Side-chain swaps in a minibinder against a STAS/SEC14 domain-containing protein

The target is a STAS/SEC14 domain-containing protein from Bacteria candidate phyla, possibly a single domain of it.

Target sequence: MAGISFFEHKGKKILYEDYSESTPAQLPGLLAEAKKIITSRPKGSVLALVNISKTKYDRAAVAAMKDFVKDNTPYIKASAIIGMEGITEVVFKGVVAFTGRKNLVVFNDEEKAKDYLAALE

Starting binder sequence: NPRLDRIAKILADLYVYLYNYAYAFNPAIIEKFKDDLRYAKDLIREIARLQRLGDPALDAEILRLLRQLQDAVIDTAIAVGDEIDRYRRASQ

Predicted starting complex, target first:
């Protein structure tokens, strides 16, 4: 189920951004919720686990995603992306390829993604 | 140019995706998507050409073309995804 929440993994506080199975209509609201949480944190502090499995996009959702990435980048320490598959992968990469953001790493295993985030200094 | 290289890889992935579904789409739809990919590839070529000139007066034009390229790539990917979904629903 889609949602935005913190959890703890190996002593580290990680923001879970679950966009899985989101419709294009749902995505802007979830992004706004995530932005509110992320920008309330110290700059450079947020460890994010991002699930995009079976997320669907339209032009409005893409526009919201572009703004979201721009606005939250100063707050993100690192992002681990899971669920990147099929045509969803192409859309996601098309959105982020133009942002210049470098602290995104893709995983096909949720536990490996969590371990990566928890191991960062 | 690292940004253009990343975009070119995205186009290559999209072309492979289209090729893998060629059996599912009618020929006119396949040709339309090929034309869409050619348009994006031409934008990459023109952006690279302008960047090599090193002229600051071209920065606004380069930015405009980059936005067009992003839109073209994303629109094509969404449309291909929609056609795949349509094929899957019709096959049930």
């Amino acid at each position: 189920m889609a949602g935005i929440s913190f959890f703890e993994h190996k002593g580290k506080k990680i923001l879970y951004e679950d966009y899985s199975e989101s419709t294009p209509a749902q995505l802007p609201g979830l992004l706004a919720e995530a932005k509110k949480i992320i920008t309330s944190r110290p700059k450079g502090s947020v460890l994010a686990l991002v699930n995009i499995s079976k997320t669907k996009y339209d032009r409005a959702a893409v526009a919201a995603m572009k703004d979201f990435v721009k606005d939250n980048t100063p707050y993100i320490k690192a992002s681990a992306i899971i669920g990147m598959e099929g045509i969803t992968e192409v859309v996601f990469k098309g959105v982020v390829a133009f942002t210049g953001r470098k602290n995104l790493v893709v995983f096909n295993d949720e536990e490996k993604a969590k371990d990566y985030l928890a191991a960062l200094e | 140019n690292p940004r253009l290289d990343r975009i070119a890889k995205i186009l290559a992935d999209l072309y492979v995706y289209l090729y893998n579904y060629a059996y599912a789409f009618n020929p006119a739809i396949i040709e339309k998507f090929k034309d869409d990919l050619r348009y994006a590839k031409d934008l990459i070529r023109e952006i690279a050409r302008l960047q090599r000139l090193g002229d600051p007066a071209l920065d606004a034009e380069i930015l405009r073309l980059l936005r067009q390229l992003q839109d073209a790539v994303i629109d094509t990917a969404i449309a291909v995804g929609d056609e795949i979904d349509r094929y899957r629903r019709a096959s049930q």

All structures and binding effects described here are computed, and none has been measured.

1. The first trial makes two swaps in binder helix 3, L66R and D75I, and the variant underperforms the starting design in silico. Binder L66 only grazes target F98, whereas D75 lies against target R59 and forms a salt bridge with it. The variant cannot be placed reliably on the target. Isoleucine offers R59 no countercharge, a plausible cost, but the two swaps cannot be separated. The starting design remains the incumbent.

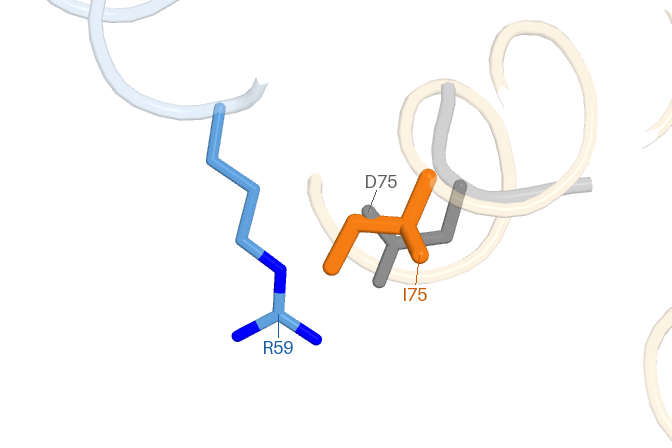
D75I is shown beside target R59, with the old side chain gray, the new one orange and target residues blue. In every panel, a dashed line is a polar contact in that particular model; the text follows the consensus of the predictions, so the two can differ.

2. I10L in helix 1 is paired with Q70K in helix 3, and the predicted effect is negative. In the incumbent, I10 rests against target K93, while Q70 lies against target K66 and F98 and hydrogen-bonds to the backbone of V95. No dependable binding mode emerges for the variant. Lysine brings a positive charge close to target K66, which looks more disruptive than exchanging isoleucine for its isomer. Neither swap is kept.

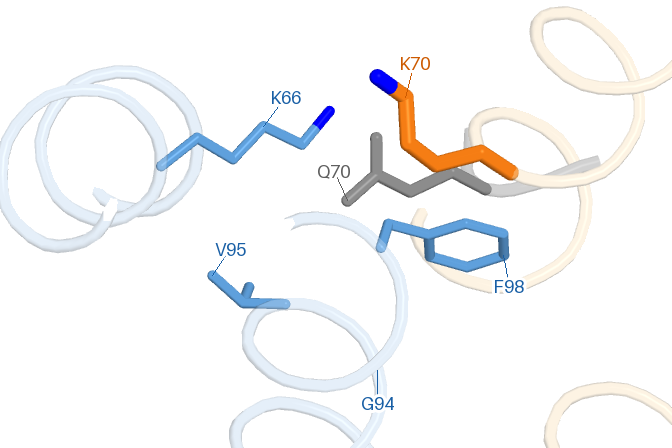
Q70K is shown with target K66, G94, V95 and F98.

3. With L14I, D71T and D85N together, predicted binding is reduced. Binder L14, in helix 1, contacts target V90, and the helix 3 aspartates D71 and D85 form salt bridges with target K66 and K56, respectively. The variant's position on the target is uncertain. Removing the negative partners of both lysines may be responsible, although the altered branching at position 14 could also contribute. The incumbent stands.

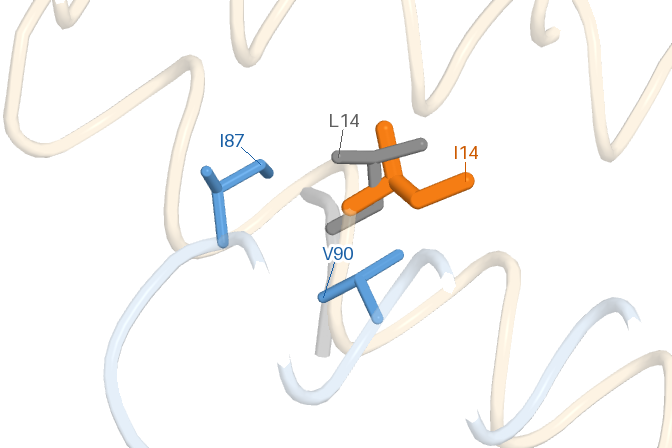
L14I is shown with target I87 and V90.

4. The combination of R3H, D75P and I78V is predicted to impair binding. Binder R3, early in helix 1, brushes target A97 and F98. In helix 3, D75 pairs with target R59 and I78 leans on target D58. The model finds no trustworthy arrangement for the new complex. Proline is the natural suspect, since it removes the charge facing R59 and lacks the backbone NH that a helix needs, but it is not tested alone. All three swaps are dropped.

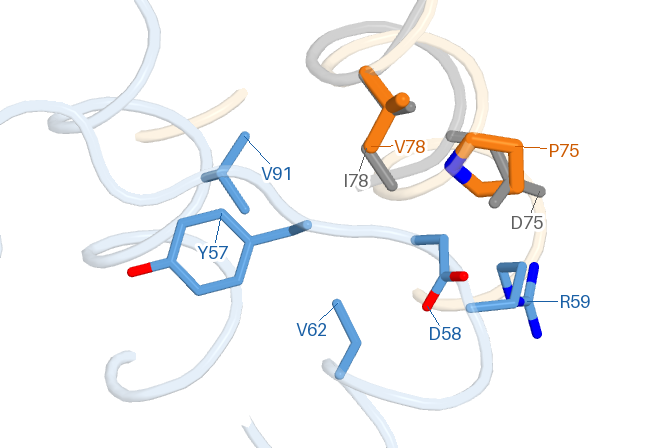
I78V and D75P are shown with target Y57, D58, R59, V62 and V91, with the variant overlaid on the earlier design's pose.

5. P2E, at the start of helix 1, leaves predicted binding essentially unchanged. The proline has no persistent contact with the target. The glutamate forms a salt bridge with target K102, and binder R3 now settles against target F98. An ion pair near a chain end is probably exposed and mobile, so it may offer little over hydration of the separate charges. The incumbent keeps P2.

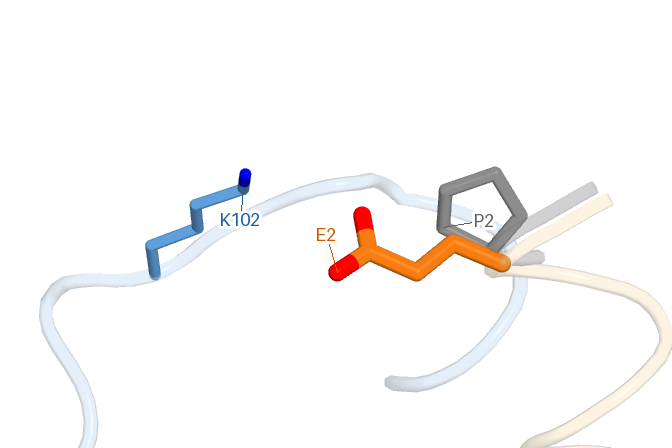
P2E is shown with target K102.

6. Q70K, now on its own, is expected to give a weaker binder. The glutamine fits against target K66 and F98 while hydrogen-bonding to the V95 backbone, and with lysine the complex is no longer modelled with confidence. Repulsion from target K66 and loss of the neutral amide are likely causes. This swap would suffice to explain trial 2, leaving the effect of I10L unknown. Q70 stays.

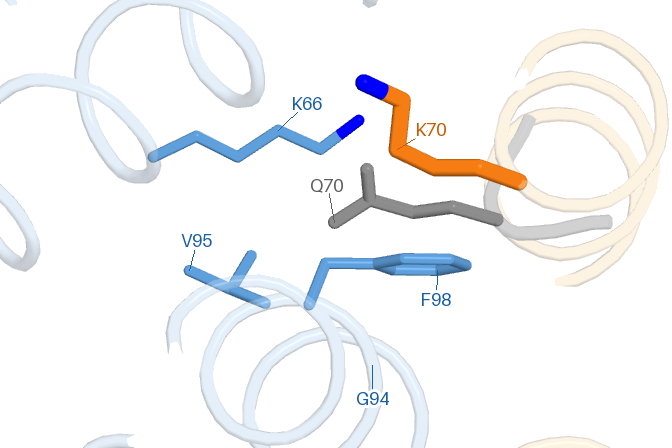
Q70K is shown with target K66, G94, V95 and F98.

7. For I74W, in helix 3, the predicted effect is negative. The isoleucine nestles against target V62, G94 and V95, and the tryptophan variant has no reliable placement. Both side chains are hydrophobic, so size and shape are the probable issue: a broad, rigid indole may hold the helix away from a patch that isoleucine already fills. The swap is discarded.

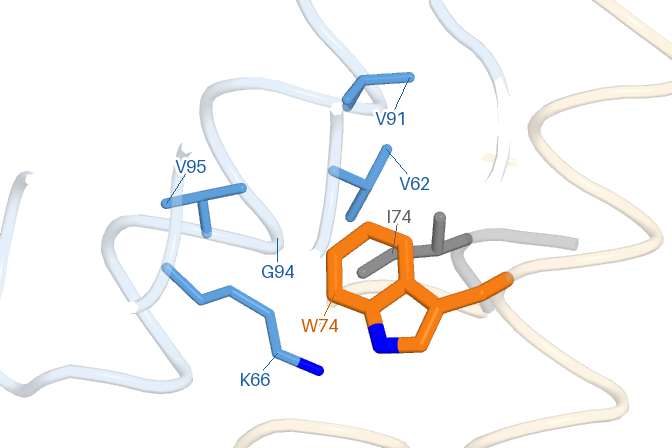
I74W is shown with target V62, K66, V91, G94 and V95.

8. L66K performs about as well as the incumbent in silico. Leucine and lysine alike make only glancing contact with target F98. Elsewhere, binder D75 loses its close packing against target R59. Binder position 66 seems peripheral enough to accept a positive charge, which points toward D75I as the problem in trial 1, although lysine is an imperfect stand-in for arginine. L66 is retained.

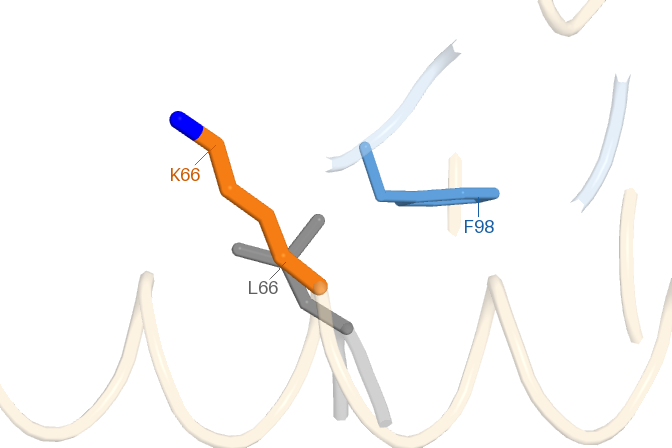
L66K is shown with target F98.

9. After D71Q, predicted binding is about the same. The salt bridge to target K66 becomes a hydrogen bond, binder R3 gains contact with target F98, and D75 no longer lies as closely against target R59. A neutral polar partner apparently serves K66 adequately, so losing the charge at position 71 is unlikely to explain trial 3 by itself. The incumbent is not replaced.

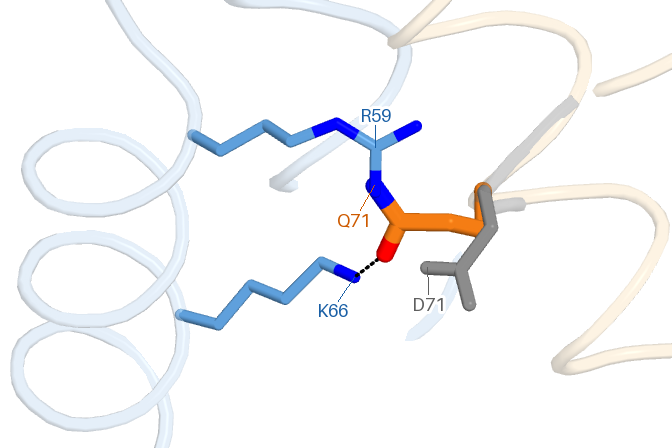
D71Q is shown with target R59 and K66.

10. Y39R and I47V in helix 2 are combined with I78A in helix 3, and the variant outperforms the incumbent in silico by a wide margin. Neither helix 2 position has lasting contact with the target, before or after. Position 78 gives up its contact with target D58 and only skims Y57. Meanwhile, the helix 1 contacts rearrange: binder L14 takes over from I10 against target K93, Y17 leaves target I87 and hydrogen-bonds to E89, and Y21 meets target G86. The swaps may alter how the helices sit together and present helix 1, but the contacts do not reveal which is responsible. This variant becomes the incumbent, carrying all three.

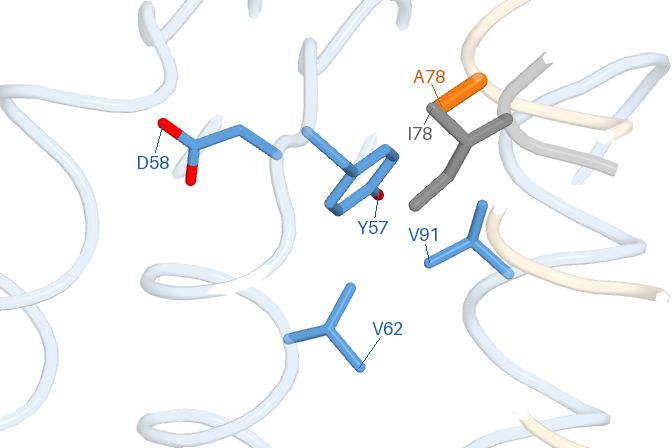
I78A is shown with target Y57, D58, V62 and V91.

11. L11I, in helix 1, has no appreciable effect on predicted binding. The leucine lightly touches target G94, A97 and F98, while the isoleucine makes firmer contact with F98 alone. Rearranging the same nonpolar volume presumably covers little additional surface. The incumbent keeps L11.

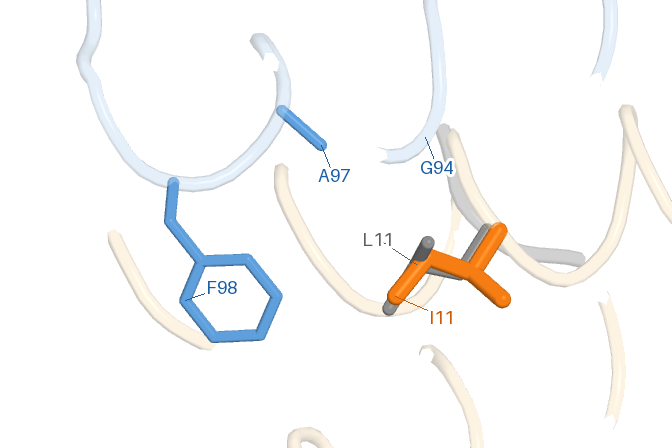
L11I is shown with target G94, A97 and F98.

12. With I7F, also in helix 1, the predicted effect is neutral. The isoleucine contacts target F98, and the phenylalanine reaches A97 as well. Binder R3 and L4 gain contact with F98, and A78 with target Y57. However, binder L66 and R67 lose contact with F98, and Q70 loses a hydrogen bond to target K66. The ring seems to shift contact with F98 from helix 3 to helix 1 without net benefit, and it is not adopted.

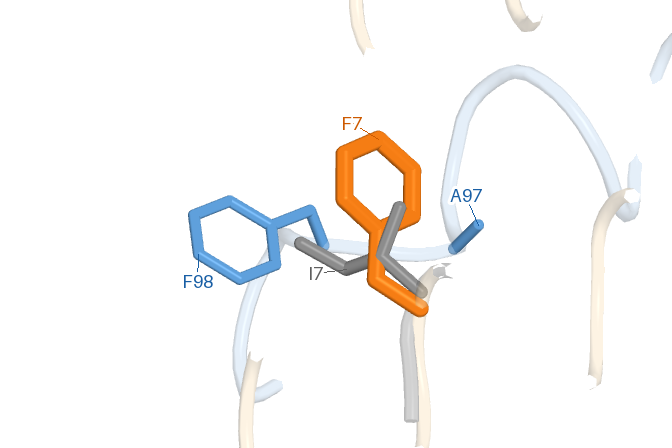
I7F is shown with target A97 and F98.

13. L14K and Y21F, both in helix 1, are predicted to impair binding severely. K14 preserves the leucine's contacts with target V90 and K93 and adds a salt bridge to E89, while F21 lies against target G86 and I87 just as the tyrosine does. Yet binder Y17 loses its hydrogen bond to E89, and A77 loses contact with I87. The lysine may draw E89 away from Y17 while placing a charge against nonpolar V90, though the missing hydroxyl at position 21 could also matter. Despite the new salt bridge, the pair is rejected.

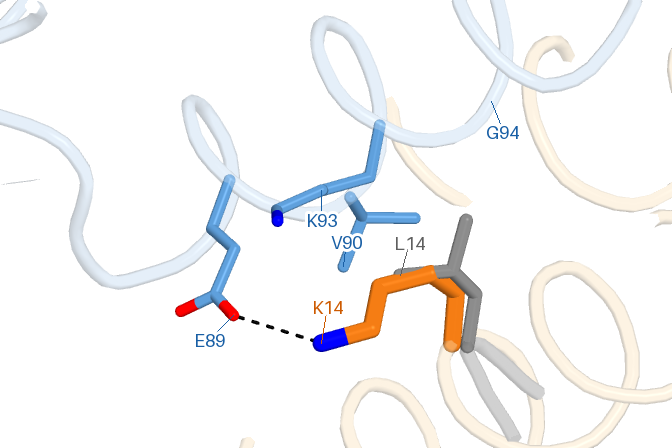
L14K is shown with target E89, V90, K93 and G94.

14. L11F in helix 1 and R67Y in helix 3 together give what is expected to be a stronger binder. Where leucine barely reaches target G94, A97 and F98, phenylalanine sits firmly against them. Y67 contacts F98, as the arginine does, and binder A78 closes on target Y57. Glycine and alanine leave a shallow surface that a flat ring could cover better than leucine or isoleucine, and tyrosine may give F98 a good aromatic partner. Neither swap can take sole credit, and both pass into the new incumbent.

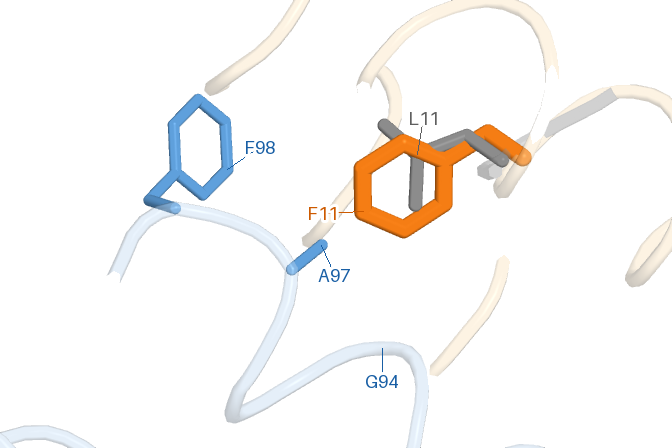
L11F is shown with target G94, A97 and F98.

15. A78I restores the starting residue in helix 3, and predicted binding is improved. Alanine contacts target Y57, whereas isoleucine spans Y57 and D58. Binder L18 also gains contact with target V90. A larger, branched side chain probably fills the space beside this target loop more fully. The result suggests that the gain in trial 10 owes more to the helix 2 swaps than to alanine, although the surrounding sequence has since changed. The variant takes over as incumbent.

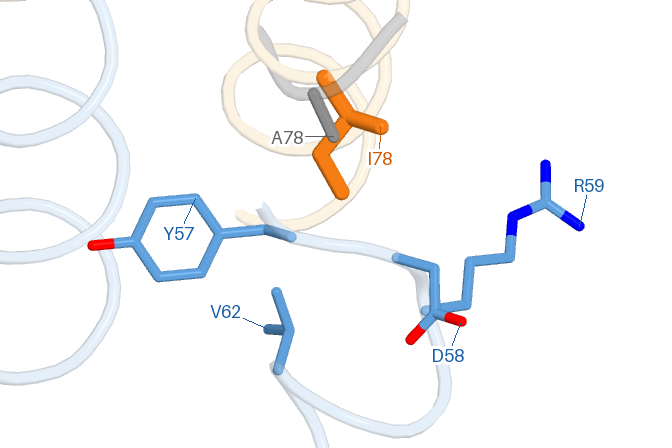
A78I is shown with target Y57, D58, R59 and V62.

16. When L14I is paired with I78V, predicted binding is effectively unchanged. Binder L14 contacts target K93, and I14 adds V90. V78 keeps target Y57 but no longer reaches D58. Both swaps may be harmless, or a gain from one may offset a loss from the other. Their tolerance here makes them less likely culprits in trials 3 and 4. The incumbent is retained.

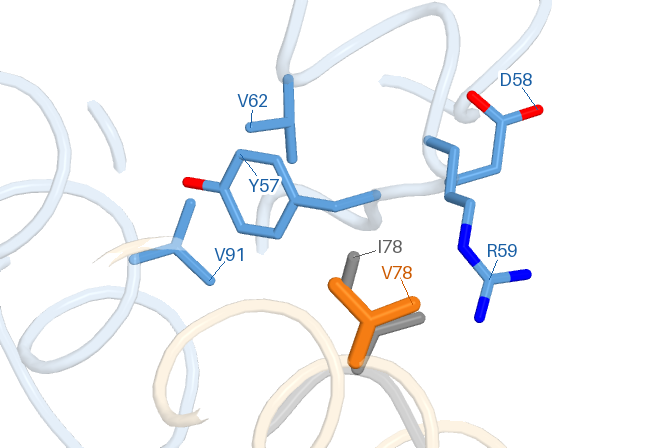
I78V is shown with target Y57, D58, R59, V62 and V91.

The best design overall is that of trial 15, which differs from the start by L11F, Y39R, I47V and R67Y. It is expected to be a much stronger binder than the starting design, and its interface is modelled with confidence.

Final binder sequence: NPRLDRIAKIFADLYVYLYNYAYAFNPAIIEKFKDDLRRAKDLIREVARLQRLGDPALDAEILRLLYQLQDAVIDTAIAVGDEIDRYRRASQ

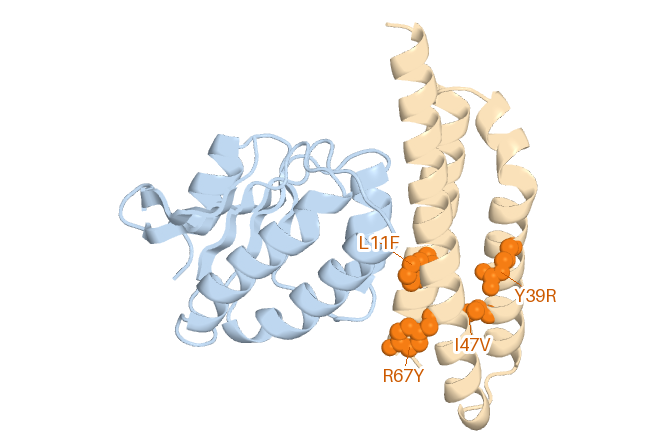
The whole final complex is shown with the target pale blue, the binder pale orange and the side chains that differ from the start as orange spheres.

Against this target, the predictions favor a nonpolar face built from binder helices 1 and 3, covering the target from G86 to F98. Aromatic residues at binder positions 11 and 67 are favored as a pair, surrounding target F98 together with I7, L63 and L66. Medium-sized aliphatic residues suit position 74 against target V62, G94 and V95, position 14 near V90 and K93, and position 78 beside Y57. Binder Y17 and Y21 cover the region around target G86, with Y17 hydrogen-bonding to E89. Away from the interface, R39 and V47 accompany the largest predicted gain and are worth keeping.

The predictions also favor polar partners for the target's basic residues: neutral glutamine at binder position 70 and aspartate or glutamine at 71 for K66, and, on less direct evidence, aspartates at 75 and 85 for R59 and K56. They argue against lysine at 70 and tryptophan at 74. Isoleucine or proline at 75 and the L14K and Y21F pair are also best avoided, although these swaps are seen only in combination. An added salt bridge or extra contact is not enough to improve predicted binding, particularly when it displaces an existing interaction.